Q: What are the target and the starting design?

A: The target is ribonuclease VapC from Methylococcaceae, and the design is a 72-residue minibinder. All structures and changes in binding here come from computation, not measurement.

Q: Here is the target: MIIADTGFWVALFNPRDTHHQKVRAYALTINEPLITTLPVVTEVCYLLQKRCHPLKSVSFLNGQRAGLFSLFTISESHLPRIAKFMTQYADLPMDLADASLVLLAEELGHGRILSTDRRDFHTYRWKNHQPFTNLLEQELTK

And here is the binder: SLTFEEYERLLDRLEEAFDSNGAADNSTMFRAFLEIERFLDDVIRSRSSGTTTTTDDDDDDEIEEALRRFRR

Here is the predicted structure of the unmutated complex.
Amino acid sequence: MIIADTGFWVALFNPRDTHHQKVRAYALTINEPLITTLPVVTEVCYLLQKRCHPLKSVSFLNGQRAGLFSLFTISESHLPRIAKFMTQYADLPMDLADASLVLLAEELGHGRILSTDRRDFHTYRWKNHQPFTNLLEQELTK
Amino acid sequence: SLTFEEYERLLDRLEEAFDSNGAADNSTMFRAFLEIERFLDDVIRSRSSGTTTTTDDDDDDEIEEALRRFRR
């Protein structure tokens, strides 16, 4: 499974996003399931409604029904770990959505991610020292 | 000409095709869904549309082609 962040989803669903064409072209080459978290979904829905149209947020949720992504469930037992991540990266800062993806990388045992944010996921570490691998990075620099 | 009811119908057809075939490859599923997303973009743009029905026929053909690829 490949982790997908807010920026990836917004770029994919918003045809006016700066990265839309590159992200769409890359998405058509993916042969693995995508996975994300509910904090990311919440943020995507907010941004699509704000920047596009409320029905684009509905369409994103319908993508889950169509098998475009799976959700990793965050429970109350995960909150202490998330708080530690946000404390560690307080100077950036790290938001809840980003922290949830660091947690997800720990659960999956890898840091393979699709992100339009070339700085923050280059900085974050999972399992204390493991880097993220942004599979989208070459497309974003072209 | 274009309606949200038509969008919902196409999404239901995509879901039925996916459920009936089981595990389709992600590339085919992404392509079919992204064609339905383009249709939704057109519905949003044409909210004040007149009586023209030509767009519906063209959009249906593109979506039918995507669904045929999904079933393969």

How does it sit?

A: Its first helix runs past target Leu55, Ser59, Asn62 and Arg65. Its second lays nonpolar side chains against target Leu12, Phe13, Leu28 and Leu68, and forms salt bridges to Arg24 and Lys56. This design is the initial baseline.

Q: What does p.Leu14Ser+p.Phe30Leu+p.Leu40Phe do to the binder?

A: Binder Phe30 rests against target Leu12, Ala27, Leu34 and Leu68; Leu14 grazes target Ala66, and Leu40 skims target Leu55, Lys56 and Ser59. The mutant is predicted to impair binding. No reliable pose emerges. Losing the ring from a nonpolar patch may matter, but the swaps cannot be separated.

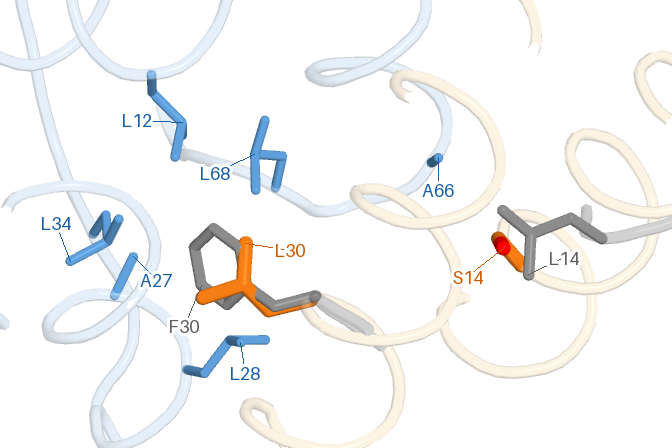
Swaps p.Phe30Leu and p.Leu14Ser near target Leu12, Ala27, Ala66 and Leu68, with old side chains gray, new ones orange and target residues blue. Throughout, dashed lines are the polar contacts of just the one model drawn; the discussion ignores those that don't recur across predictions.

Q: And p.Glu37His+p.Arg38Lys?

A: Binder Glu37 touches target Phe13, pairs with Lys56 and hydrogen-bonds to Ser59, while binder Arg38 faces the like charge of target Arg24. Predicted affinity falls, and the placement becomes uncertain. Histidine probably forfeits the salt bridge, while lysine retains the repulsion.

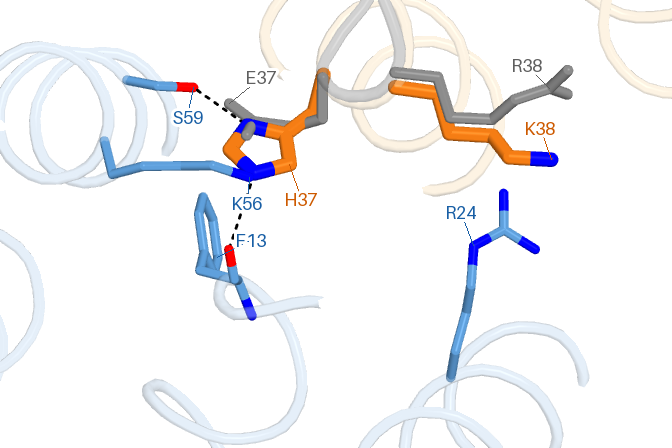
Swaps p.Glu37His and p.Arg38Lys with target Phe13, Arg24, Lys56 and Ser59.

Q: How does p.Phe18Ser+p.Asn26Gly+p.Phe33Leu fare?

A: Binder Phe18 brushes target Ala66, and Asn26 brushes target Asn31, Glu32 and Pro33. Binder Phe33 nestles among target Phe13, Asn62, Gly63, Ala66 and Leu68. Computed binding goes down, with no dependable pose. Shrinking the well-surrounded Phe33 is a plausible, unproven cause.

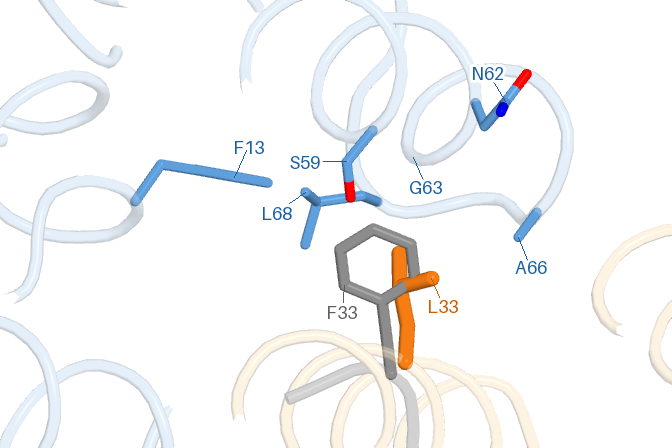
Swap p.Phe33Leu with target Phe13, Asn62, Ala66 and Leu68.

Q: What about p.Asn26Gly alone?

A: This binder loop residue only skirts the target's Asn31 to Pro33 stretch. The swap is predicted to be neutral, so the baseline stands. Glycine makes no lasting contact, suggesting that the previous loss involves the phenylalanine swaps.

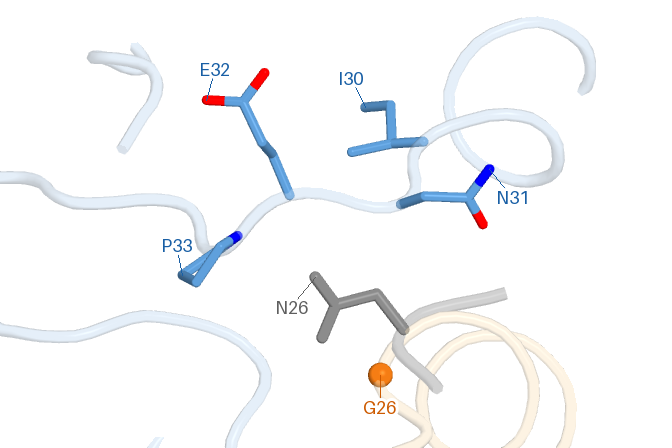
Swap p.Asn26Gly beside target Asn31, Glu32 and Pro33.

Q: What happens with p.Leu34His?

A: Binder Leu34 leans on target Leu12 and Leu28. The swap is predicted to be deleterious, and the complex cannot be placed with confidence. In this setting, a polar ring may be a poor substitute for leucine against nonpolar neighbors.

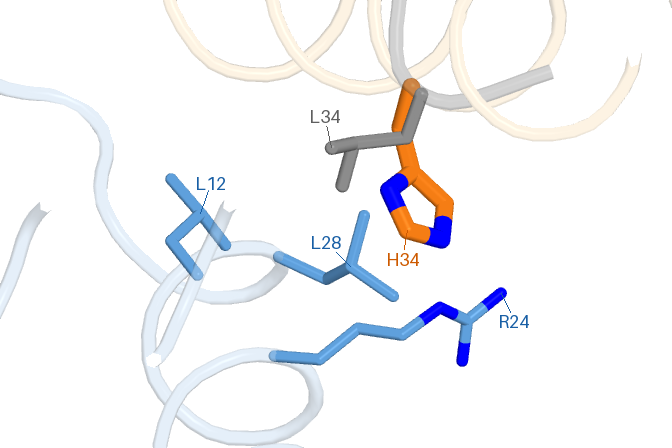
Swap p.Leu34His with target Leu12, Arg24 and Leu28.

Q: And p.Arg68Ala?

A: Binder Arg68, in the third helix, has no persistent target partner. Computed binding is essentially unchanged. Alanine has none either, as expected away from the interface, and the starting design remains the baseline.

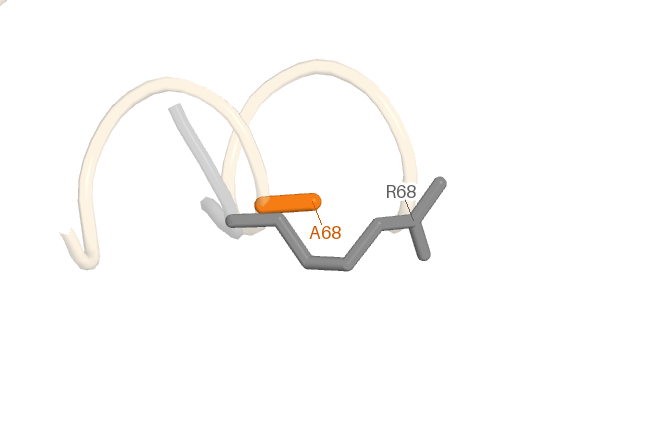
Swap p.Arg68Ala, with no target residue near enough to draw.

Q: What comes of p.Ala23Leu+p.Met29Phe+p.Arg38Asp?

A: Binder Ala23 is free of the target, Met29 lies on target Gly67 and Leu68, and Arg38 sits near target Arg24. Predicted affinity rises sharply, making this the baseline. Binder Asp38 takes over from Glu35 in bridging to target Arg24, Phe29 adds target Ala66, and Leu23 finds no steady partner. Turning repulsion into attraction probably helps, as may the broader ring, though neither is isolated.

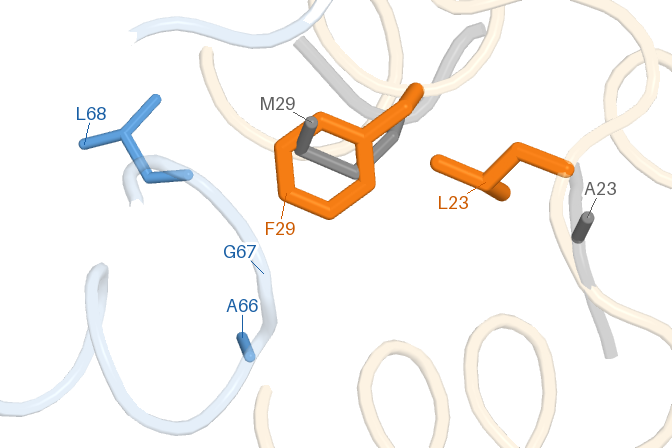
Swaps p.Met29Phe and p.Ala23Leu near target Ala66, Gly67 and Leu68.

Q: What about p.Tyr7Phe+p.Leu11Glu+p.Glu15Ala?

A: Binder Tyr7 hydrogen-bonds to target Ser59, Leu11 meets target Asn62 and Ala66, and Glu15 touches target Ala66 and pairs with Arg65. The mutant is predicted to diminish binding greatly. Binder Phe7 shifts to target Leu55 and Val58, Glu11 hardly reaches Asn62, and Ala15 keeps only a nonpolar contact with Arg65. Losing the hydroxyl and putting charge at a packing position may both unsettle the first helix.

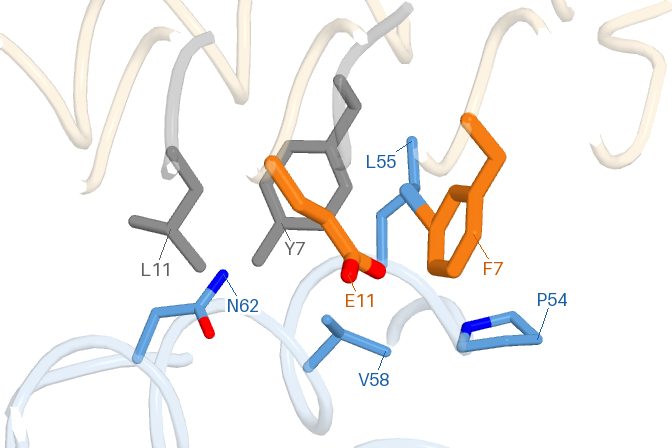
Swaps p.Tyr7Phe and p.Leu11Glu near target Leu55, Val58 and Asn62, with the old binder overlaid on the new pose.

Q: And p.Glu15Ile?

A: Binder Glu15 lies against target Arg65 and Ala66, with a salt bridge to the arginine. The swap is predicted to be beneficial and joins the baseline. Isoleucine touches both residues without the bridge, and binder Tyr7 moves its hydrogen bond from target Ser59 to Asn62. Covering the arginine's nonpolar stem seems worth more here than pairing with its charge, which binder Asp12 still does.

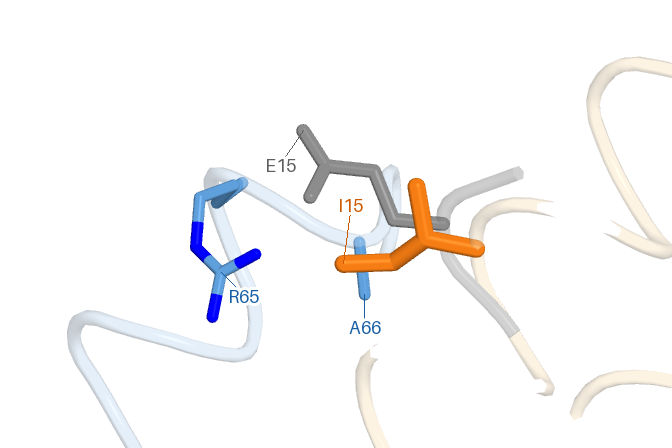
Swap p.Glu15Ile with target Arg65 and Ala66.

Q: How does p.Phe4Leu+p.Phe33Leu+p.Leu40Val do?

A: Binder Phe4 contacts target Leu55; Phe33 contacts target Phe13, Gly63 and Leu68; and Leu40 contacts target Leu55 and Lys56. Computed binding goes down steeply. Binder Leu4 still reaches target Leu55, but Leu33 retains only Leu68 and Val40 scarcely meets Lys56. The smaller side chains at 33 and 40 probably leave gaps.

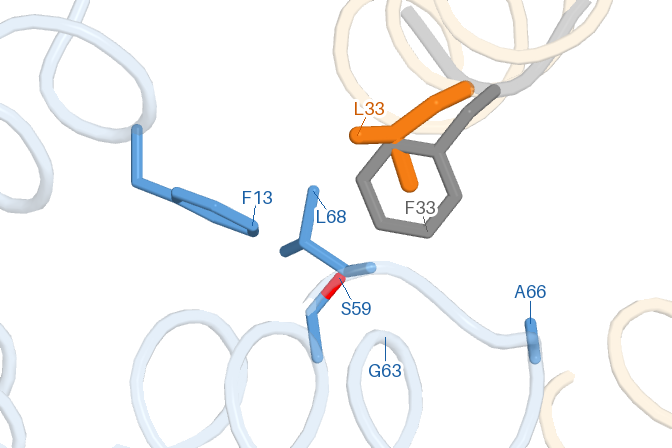
Swap p.Phe33Leu with target Phe13, Gly63 and Leu68.

Q: And p.Phe4Leu+p.Asp12Glu?

A: Binder Phe4 rests on target Leu55, and Asp12 pairs with target Arg65. Predicted affinity falls. Both contacts survive, while binder Tyr7 trades target Asn62 for Ser59 and Phe30 loses target Ile30. These shifts offer no clear explanation.

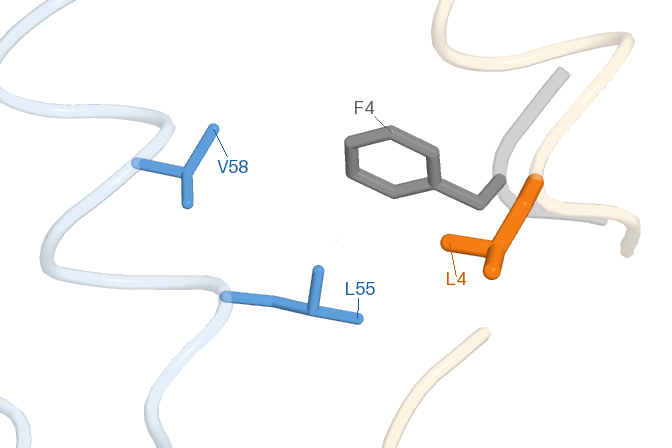
Swap p.Phe4Leu with target Leu55 and Val58.

Q: What does p.Asp25Leu+p.Ser27Arg+p.Leu34His do?

A: Binder Asp25 has no steady partner, Ser27 grazes target Leu28 and Ile30, and Leu34 now lies on target Leu12 and Arg24. The mutant is predicted to improve binding and becomes the baseline. Binder Leu25 reaches target Leu34 and Leu68, and Arg27 settles on target Leu28. Binder His34 touches target Arg24 and Leu28 and hydrogen-bonds to the Arg24 backbone. Since histidine alone lowers predicted affinity in the starting design, it may depend on its new surroundings, or the added packing may outweigh its cost.

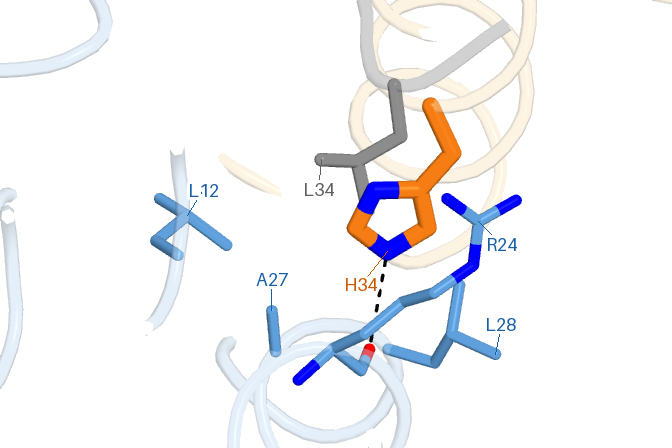
Swap p.Leu34His with target Leu12, Arg24, Ala27 and Leu28.

Q: What about p.Phe4Leu+p.Ser48Gln+p.Arg68Ala?

A: Of these binder residues, only Phe4 has a steady partner, target Leu55. The combination is predicted to be neutral and is not kept. Binder Leu4 preserves that contact, Gln48 brushes target His53, and Ala68 stays clear. The ring at position 4 appears dispensable in this context.

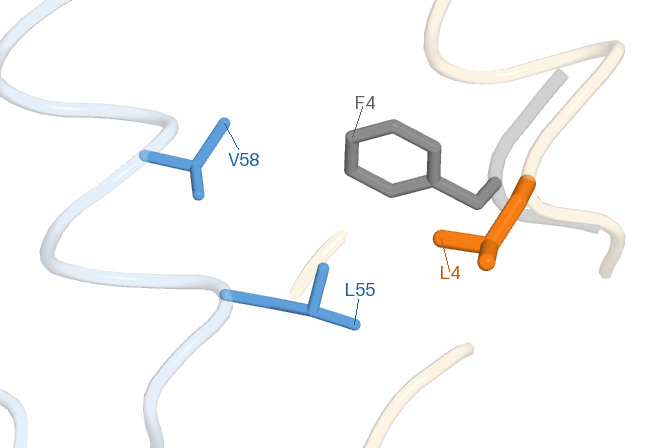
Swap p.Phe4Leu beside target Leu55 and Val58.

Q: And p.Phe18Ile+p.Leu40Gln+p.Ile44Leu?

A: Binder Phe18 lacks a stable contact here, while Leu40 and Ile44 cover target Leu55 and Lys56, with Ile44 also meeting His53. The mutant is predicted to be strongly deleterious, and no trustworthy pose results. A polar group at 40 and different branching at 44 could disrupt this shared nonpolar surface.

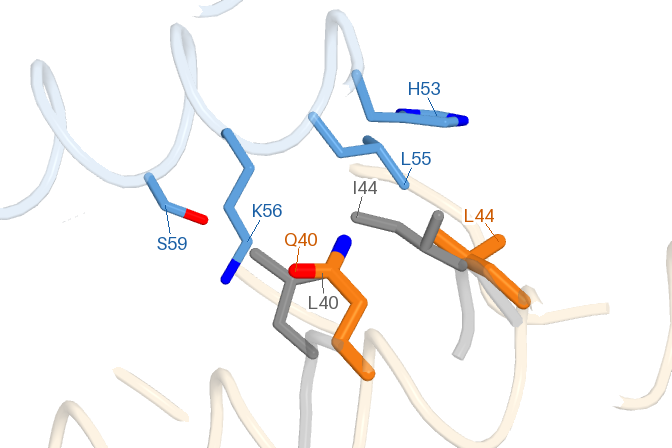
Swaps p.Ile44Leu and p.Leu40Gln with target His53, Leu55 and Lys56.

Q: How does p.Phe18Ser+p.Arg47Met fare?

A: Binder Phe18 is unengaged, and Arg47 only skims target Leu55. Computed binding goes up, and both swaps enter the baseline. Binder Ser18 hydrogen-bonds to the backbone of target Ala66, while Met47 lies against target Leu55. A small hydroxyl suits an exposed backbone and methionine suits a leucine, so either may contribute. This also points toward p.Phe33Leu in the earlier mutant containing p.Phe18Ser.

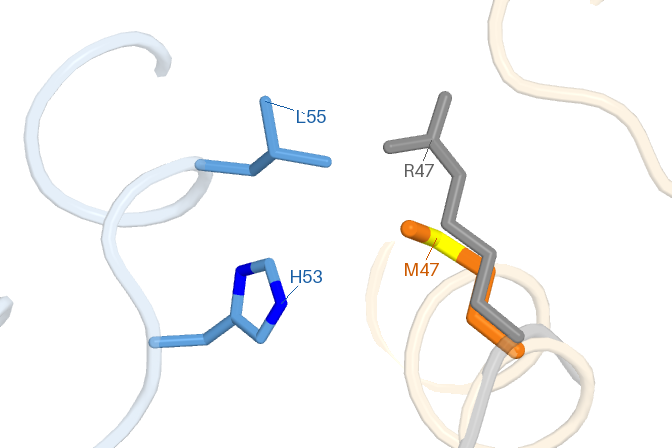
Swap p.Arg47Met with target His53 and Leu55.

Q: What happens with p.Leu14Lys+p.Leu40Gly+p.Asp41Glu?

A: Binder Leu14 sits on target Ala66, Leu40 sits on target Lys56, and Asp41 touches target Pro15 and pairs with Lys56. The mutant is predicted to impair binding severely. Its position is unresolved. Glycine removes packing and tends to weaken helices, though the added lysine or longer acid could share the blame.

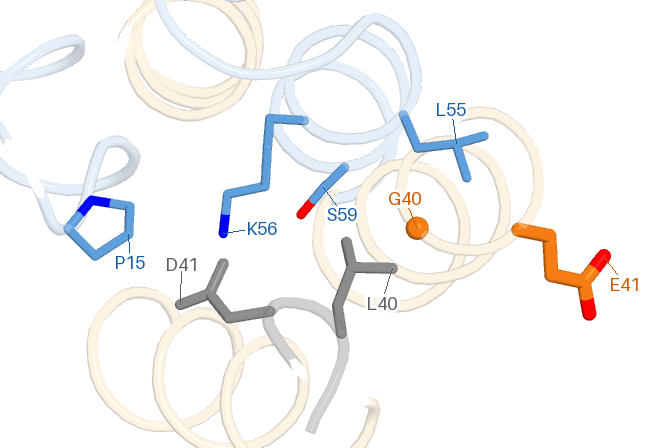
Swaps p.Asp41Glu and p.Leu40Gly near target Pro15, Leu55 and Lys56, with the mutant overlaid on the earlier design's pose.

Q: And p.Asp12Glu+p.Asp19Lys+p.Thr51Arg?

A: Binder Asp12 pairs with target Arg65; Asp19 and Thr51 have no lasting partners. Predicted affinity holds about level, so the baseline stays. Binder Glu12 keeps the bridge, Lys19 grazes target Arg65, and Arg51 remains free. Either acid seems workable at 12 in this context.

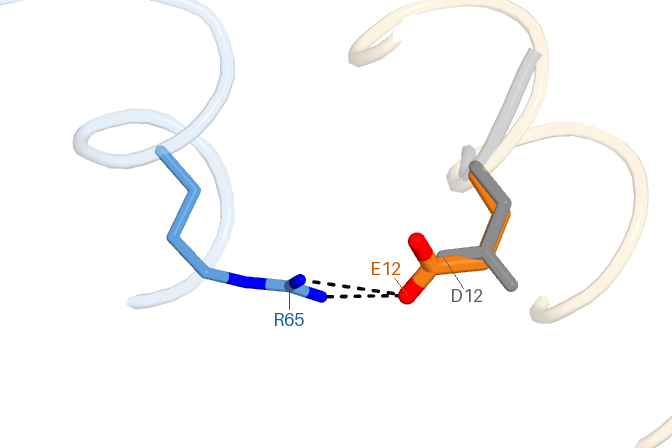
Swap p.Asp12Glu with target Arg65.

Q: Which design comes out best overall?

A: The baseline carrying p.Glu15Ile+p.Phe18Ser+p.Ala23Leu+p.Asp25Leu+p.Ser27Arg+p.Met29Phe+p.Leu34His+p.Arg38Asp+p.Arg47Met. Its modelled interface is confident, and its predicted binding far exceeds the starting design's.

Its sequence is: SLTFEEYERLLDRLIEASDSNGLALNRTFFRAFHEIEDFLDDVIRSMSSGTTTTTDDDDDDEIEEALRRFRR

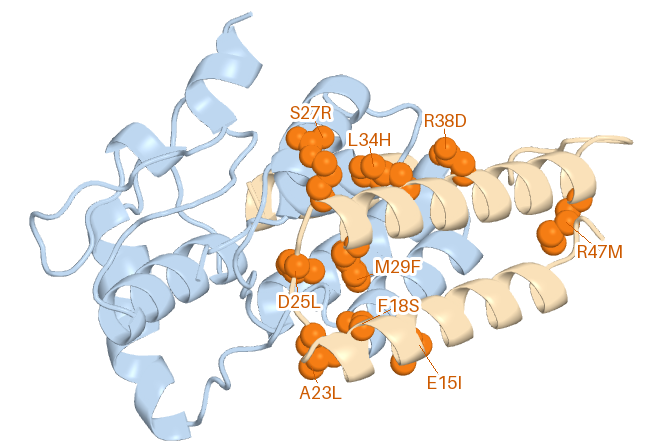
The final complex, with the target pale blue, the binder pale orange and side chains that differ from the start as orange spheres.

Q: What does this target want from a binder?

A: The predictions favor broad nonpolar coverage edged with matched charges. Binder Phe29, Phe30, Phe33 and Leu25 surround target Leu68, with Phe30 extending to target Leu28 and Phe33 to target Leu12 and Phe13. Binder Leu40, Ile44 and Met47 cover the target's His53 to Lys56 stretch, and Leu11, Leu14 and Ile15 cover the target's Asn62 to Ala66 stretch.

They also favor acids at binder 37 and 41 for target Lys56, at 38 for target Arg24, and at 12 for target Arg65. Binder Tyr7 and Ser18 offer hydroxyls to target Ser59 and the Ala66 backbone, while His34 appears to depend on context.

The predictions argue against shrinking binder Phe30 or Phe33, replacing Leu40, putting charge at 11 or 14, or facing target Arg24 with a positive residue at 38. Most of that evidence comes from combined swaps, so it speaks more firmly about patches than about single positions.